Improving a minibinder against an archaeal divalent cation tolerance protein

The target is a divalent cation tolerance protein from Archaea, and the sequence used here may be one domain of it.

Target sequence: MYTVVFITAPDRENGKKIARHLLEKRLASCVNMTPTSSTYWWEGKIEEAEEVLLIVKTTSDKVNDLVKEVKTIHPYQVPEIIALPVVAGYAEYLRWVERETHA

The binding site spans parts of the target's helices, strands and loops. The binder is a helical minibinder of 82 residues.

Starting design: SSEAYRRLLTDAVIAAFNAEDEEVYNRSLGEVKELVRELARVRDKEGVRSARLMIRRLYQADGREEYREVLDVVEEALRELQ

Predicted structure:
């Protein structure tokens, strides 16, 4: 089973650190990073912040270890880490994801 | 460089919320305050905004008053960068 994991980080430097760590540990095959604007509740008010969104490609069997590893280097005490199932995809790309996460 | 200050800031934030004794906790937060001031001195506004978000997330997760004190330093730094 293939999985996409969304992780937010407070800036590009933290996003790059997390992405590199996941690849080095073979917990992901690829991580895309994109700037994002977040709107959130803070002390009863709606606030905005600029963050980055990591789009992580991996396999479902890696997700628990991925969460553990991200928590060790993430500057948020309770980080956003959300896993979504890949219901379909290009088979050769998905095989590549499997290979890189099980090398 | 500004990149080095940002990296040290992240390490200090992680050390603070993982601290198991008060000395490490207080030292780590002292480092966060100093690094926020350094980022402001070098005019790294985005680094200071990132610090604000990190500390707000800590305060939301664990409402320790010392995090509020760090936020005061961050807000002052942001006002100076206006």
């Amino acid at each position: 089973m293939y999985t996409v994991v969304f992780i937010t980080a407070p800036d590009r430097e933290n996003g790059k650190k997390i992405a590199r760590h996941l690849l080095e540990k073979r917990l992901a095959s690829c991580v895309n990073m994109t700037p994002t604007s977040s709107t959130y509740w803070w002390e009863g008010k709606i606030e905005e912040a600029e963050e980055v969104l990591l789009i992580v490609k991996t396999t479902s069997d890696k997700v628990n270890d991925l969460v553990k590893e991200v928590k060790t280097i993430h500057p948020y005490q309770v980080p956003e880490i959300i896993a979504l199932p890949v219901v379909a995809g290009y088979a050769e790309y998905l095989r590549w994801v499997e290979r890189e996460t099980h090398a | 460089s500004s990149e080095a200050y940002r990296r040290l800031l992240t390490d200090a934030v992680i050390a603070a919320f993982n601290a198991e004794d008060e000395e490490v906790y207080n030292r780590s937060l002292g480092e966060v305050k100093e690094l926020v001031r350094e980022l402001a001195r070098v005019r790294d506004k985005e680094g200071v905004r990132s610090a604000r978000l990190m500390i707000r997330r800590l305060y939301q997760a664990d409402g320790r008053e010392e995090y509020r004190e760090v936020l005061d330093v961050v807000e002052e730094a942001l006002r100076e960068l206006q």

On the target, loop residues P10, P75, Y76 and Q77 and strand residues Y40 and W42 offer surfaces to pack against, with acidic side chains such as D11, E43, E47 and E51 around them. Binder helix 1 lies along the target stretch from I73 to Q77, helix 3 reaches across the loops and strands, and helix 4 meets the target's W42 and E43.

All structures and outcomes here come from computation, and none from experiment. Each step makes one or two edits to the working design, the best one so far, and is compared with it.

Step 1. With S50W and R56Q, the design is predicted to bind far worse. In helix 3, binder S50 hydrogen-bonds to target D11, while binder R56 hydrogen-bonds to target Y40, lies against W42 and forms a salt bridge with E47. The variant cannot be placed reliably on the target, so its contacts are unknown. Tryptophan may be too bulky for the serine's place, and glutamine cannot supply the charge, but either edit could be responsible. Both are dropped.

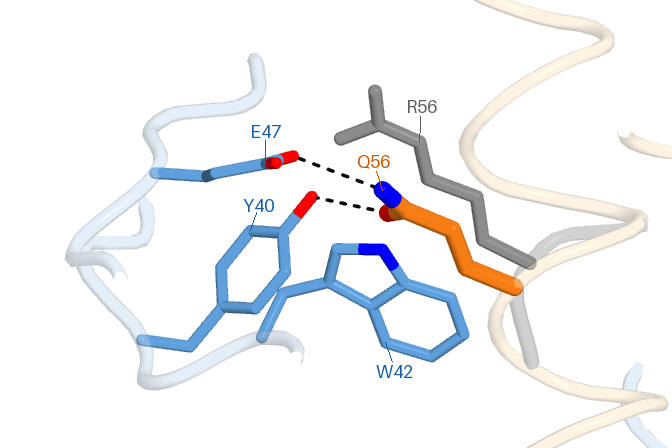
R56Q beside target Y40, W42 and E47, with the old side chain in gray, the new one in orange and target residues in blue. The close-ups each come from a single predicted structure, whose polar contacts are dashed; the description keeps to bonds found in a majority of the models.

Step 2. L58K and L71I together come out far behind in the prediction. Binder L58 rests against target Q77, and lysine keeps that contact while adding a hydrogen bond. In helix 4, isoleucine touches target W42 as leucine did, and binder M54 gains contact with target Y76. These contacts do not explain the loss. A charge in a partly buried spot or a beta-branched residue in a helix may be costly, and neither edit is kept.

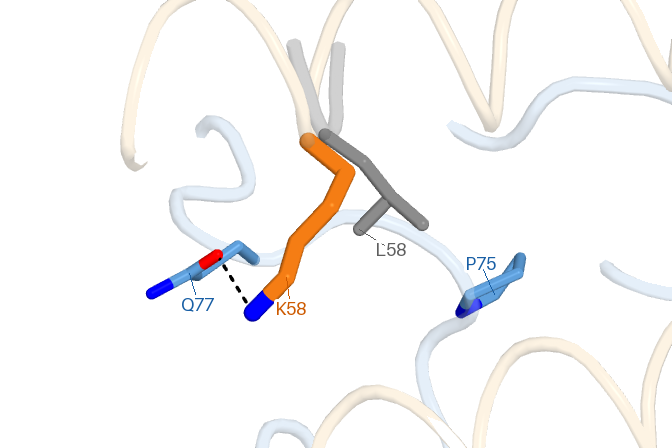
L58K with target P75 and Q77.

Step 3. L35A and I55M give a design that is expected to be a stronger binder. Position 35 is in binder helix 2 and position 55 in helix 3, and neither has a lasting contact with the target before or after. The benefit may be indirect, perhaps through how the binder's helices settle against each other, and it cannot be assigned to one edit. Both enter the working design.

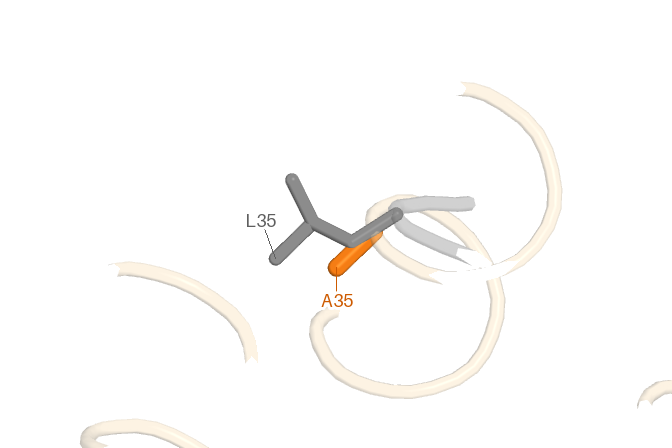
L35A, with no target residue near enough to be drawn.

Step 4. The pair F17M and R68D is computed to be unfavorable. In helix 1, methionine still touches target P75, Y76 and Q77 as the phenylalanine did, although binder I14 loses a contact with target P75. In helix 4, aspartate gives up the salt bridge that R68 made with target E43. Reversing a charge that faces an acidic surface is a plausible cause, but losing the aromatic ring may matter too. The working design stays as it is.

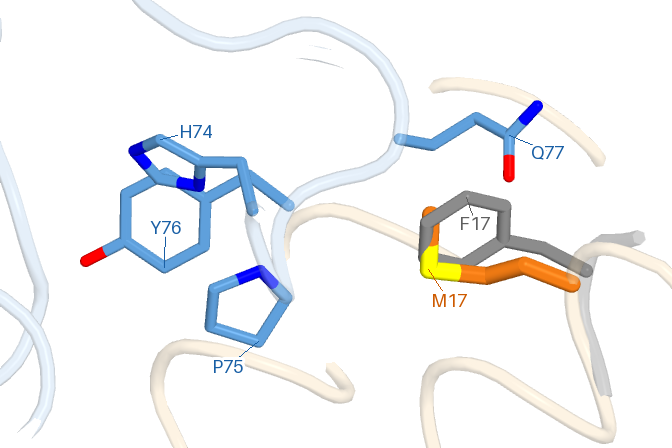
F17M with target H74, P75, Y76 and Q77.

Step 5. T10N with M54W is predicted to be very harmful. Binder T10, in helix 1, hydrogen-bonds to target N14, and binder M54, in helix 3, fits against target P10 and P75. No dependable bound arrangement emerges for the variant. A flexible methionine may fit these two prolines in a way that a large, rigid indole cannot, though the edit at position 10 could also contribute. Both are set aside.

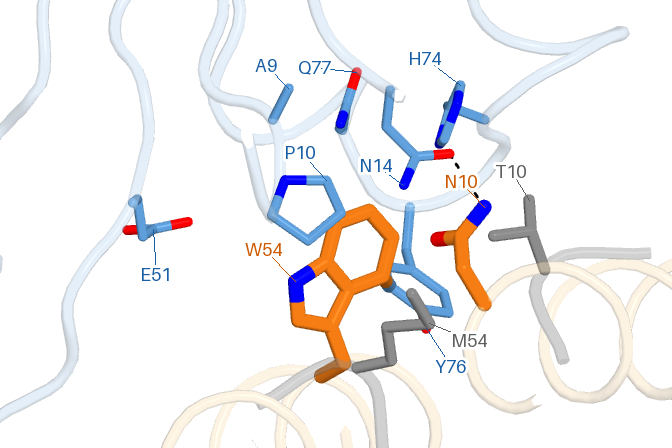
M54W and T10N among target residues including P10, N14, H74 and Y76.

Step 6. L53I alone is predicted to be harmless, with no clear gain either. Binder L53 sits in helix 3 against target P10, Y40, A49, E51 and Y76. Isoleucine keeps the first three and loses touch with E51 and Y76. This suggests that an aliphatic side chain of about this size does the job even without every contact. The working design keeps its leucine.

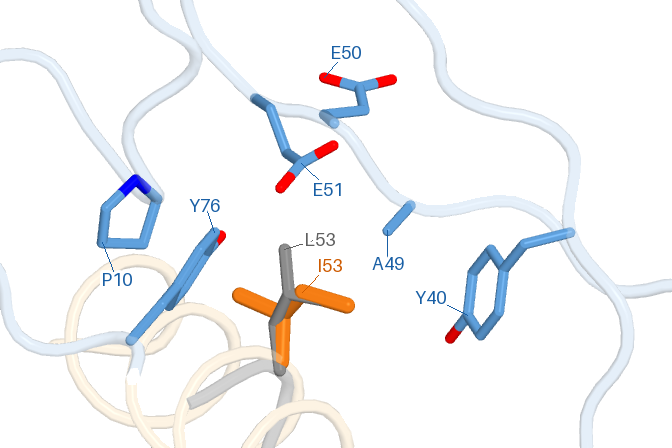
L53I with target P10, Y40, A49, E51 and Y76.

Step 7. D62T is expected to make a weaker binder. In helix 3, the old and new side chains both only graze target Q77, but two contacts disappear elsewhere: binder I14 with target P75, and binder A61 with target Q77. Threonine may alter the local shape of the helix and shift how the binder sits, so even a residue at the margin can matter. D62 stays.

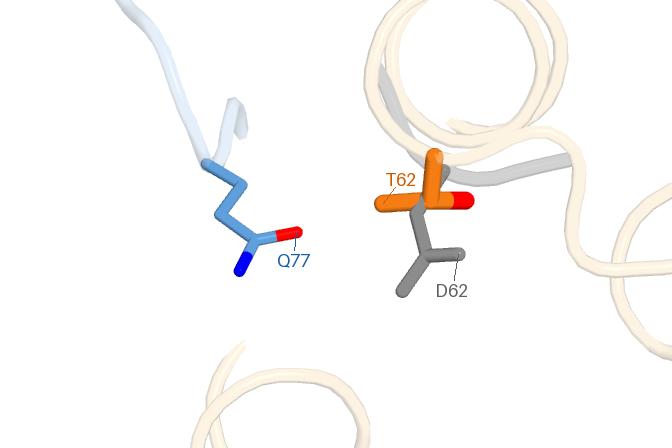
D62T near target Q77.

Step 8. Combining L53S and Q60D leaves the design behind in the prediction. Of the target residues around binder L53, serine reaches only Y76. Further along helix 3, aspartate still lies against target W42 but lacks the hydrogen bond from Q60 to the backbone of target W41. Lost hydrophobic packing and an added negative charge near an acidic site are both reasonable explanations, and this step cannot separate them. Neither edit is carried forward.

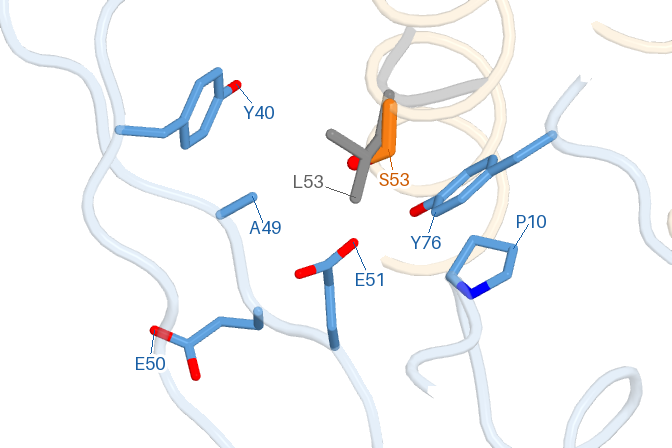
L53S with target P10, Y40, A49, E51 and Y76.

Step 9. With S50R alone, the design is predicted to bind far worse. Arginine replaces the serine's hydrogen bond to target D11 with bonds to the backbone of target P10 and E50, and binder A61 gains contact with target V78. However, binder V13 parts from target P75, and binder L53 from target Y40. The long side chain seems to make room for itself at the expense of packing elsewhere, so new hydrogen bonds are no guarantee of improvement. Serine is retained.

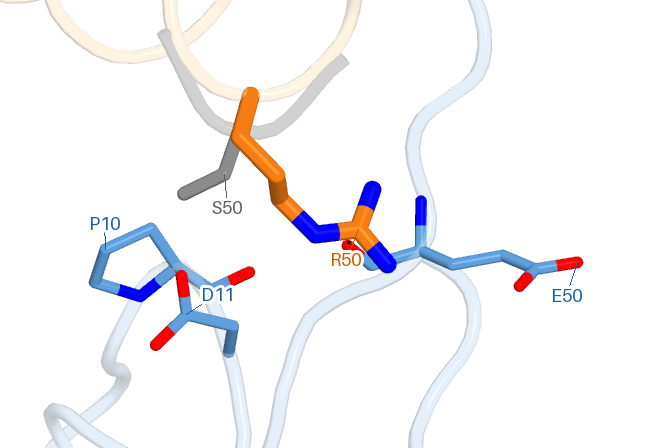
S50R with target P10, D11 and E50.

Step 10. R57Y is computed to be strongly unfavorable. In helix 3 of the working design, R57 forms a salt bridge with target E51 and lies along target Y76. The tyrosine variant yields no trustworthy model of the complex. Arginine offers a flexible stem for packing and a positive tip for the glutamate, a combination that a stiff, neutral ring probably cannot replace. The edit is dropped.

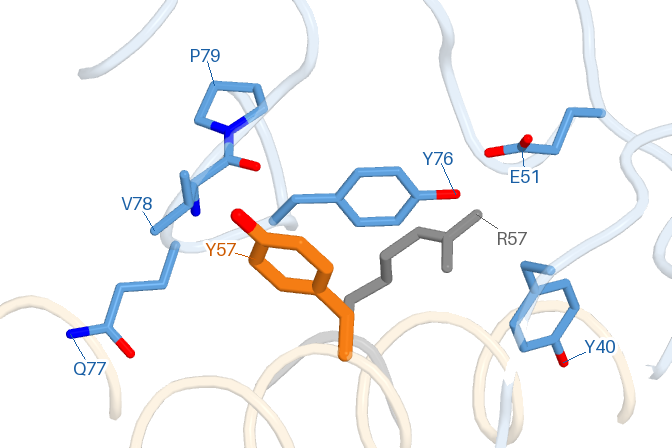
R57Y laid onto the earlier design's pose, with target residues including Y40, E51, Y76 and V78.

Step 11. The L53Y variant is expected to be a much weaker binder. Tyrosine still touches target Y40, A49, E51 and Y76, but no longer P10. Binder M54 gains contact with target Y76 and binder R57 bonds to the backbone of target V78, while binder S50 loses its hold on target D11 and binder V13 leaves target P75. Such scattered changes suggest that the ring is too large here and displaces the binder. L53 remains.

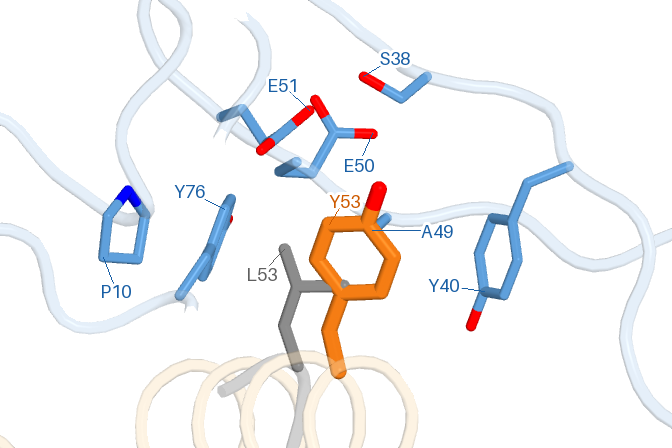
L53Y among target residues including P10, Y40, A49, E51 and Y76.

Step 12. F17L is predicted to be harmful. From helix 1, the phenylalanine spans target P75, Y76 and Q77, whereas leucine reaches only P75 and Q77. The broad aromatic face probably covers this loop better than an aliphatic side chain does. That reading also fits step 4, although methionine kept all three partners there and came with a second edit. F17 is kept.

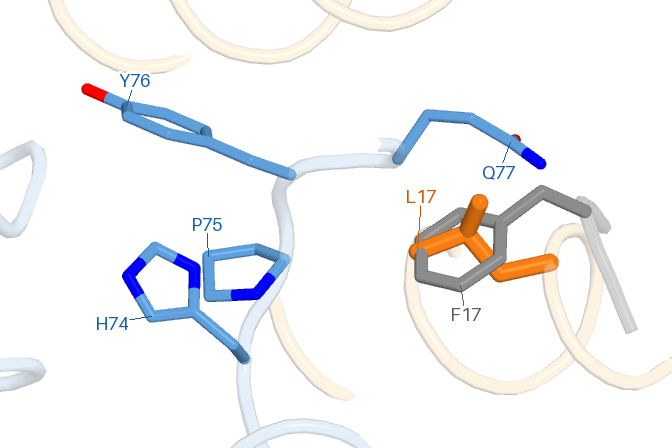
F17L with target H74, P75, Y76 and Q77.

Step 13. R6D comes out behind in the prediction. Binder R6, in helix 1, only brushes target D11 and E13, and aspartate makes no consistent contact at all. Both target residues are acidic, so the edit probably turns an attraction into a repulsion, which can act without close packing. The arginine stays.

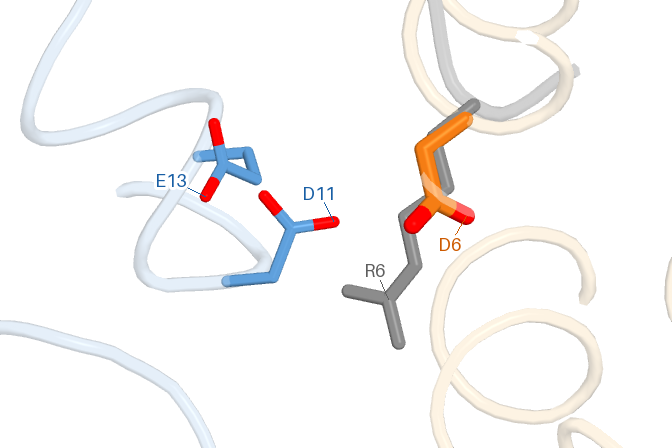
R6D near target D11 and E13.

Step 14. With L58N, the design is predicted to bind better. Leucine in helix 3 simply rests against target Q77, while asparagine hydrogen-bonds to the backbone of target P75 and Q77. Binder A61 also gains contact with target V78. A short, neutral amide can both donate and accept hydrogen bonds, and it appears to have the reach that this loop's backbone needs. The lysine tried alongside L71I in step 2 is polar too, but longer and charged. N58 joins the working design.

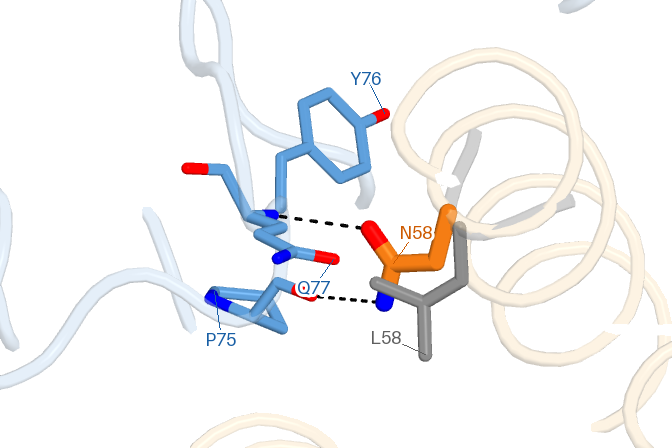
L58N with target P75, Y76 and Q77.

Step 15. Q60I comes out about level in the prediction. Isoleucine stays against target W42 but cannot make the glutamine's hydrogen bond to the backbone of target W41, and binder A61 loses contact with target Q77. Hydrophobic contact with the tryptophan may make up the difference. The hydrogen bond thus looks dispensable, and its loss alone is unlikely to explain step 8. With nothing gained, Q60 is retained.

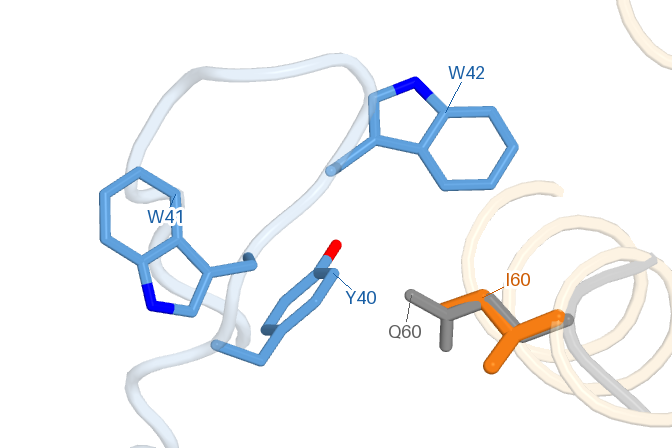
Q60I with target Y40, W41 and W42.

Step 16. N58M is computed to be unfavorable. The hydrogen bonds to the backbone of target P75 and Q77 vanish, methionine only skims Q77, and binder A61 loses target V78. Returning to a nonpolar side chain undoes the contacts gained in step 14, which supports the idea that the amide's backbone bonds account for that benefit. N58 stays.

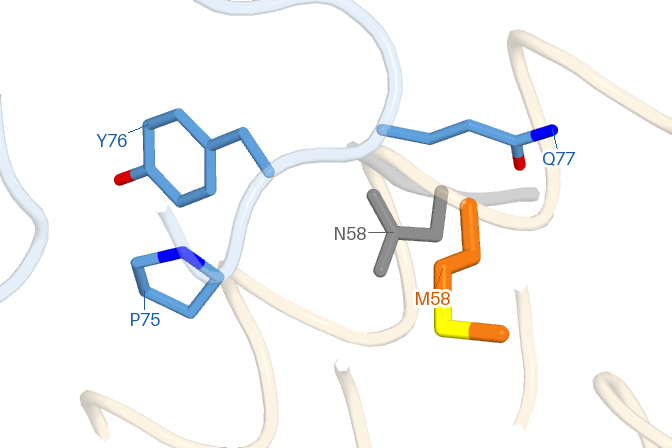
N58M with target P75, Y76 and Q77.

The best design overall is the one from step 14. It carries L35A, I55M and L58N, is predicted to bind far better than the starting design, and has a confidently modelled interface.

Final design: SSEAYRRLLTDAVIAAFNAEDEEVYNRSLGEVKEAVRELARVRDKEGVRSARLMMRRNYQADGREEYREVLDVVEEALRELQ

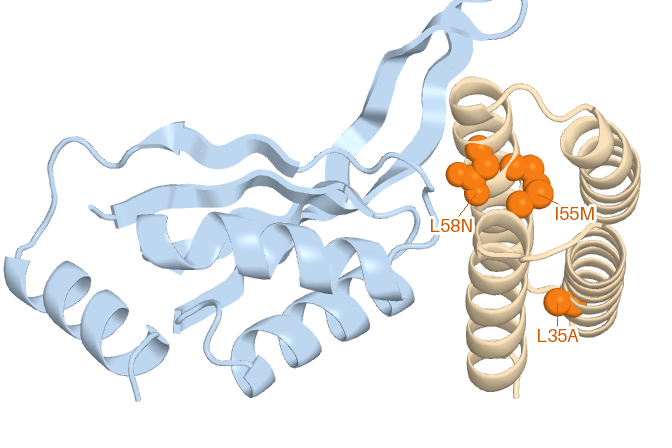
The whole final complex, with the target in pale blue, the binder in pale orange and side chains that differ from the start as orange spheres.

The predictions favor a binder that covers the target's P75 to Q77 loop with both packing and hydrogen bonds, using an aromatic ring at binder position 17 and a short amide at 58. In helix 3 they favor a small polar residue at 50, facing target D11, and leucine or isoleucine at 53, facing target P10 and Y40. Binder position 60 accepts glutamine or isoleucine against target W42. Binder M54, against the two target prolines, and the pair A35 and M55, which make no direct contact, are supported only by steps with two edits.

The predictions also favor positive charge toward the target's acidic residues. Single edits support binder R6 and R57, while the case for binder R56 and R68, which pair with target E47 and E43, rests on combined edits. The changes to avoid are bulky side chains at binder position 50, tyrosine at 53 or 57, leucine at 17, a nonpolar residue at 58, threonine at 62, and new negative charges facing this acidic site.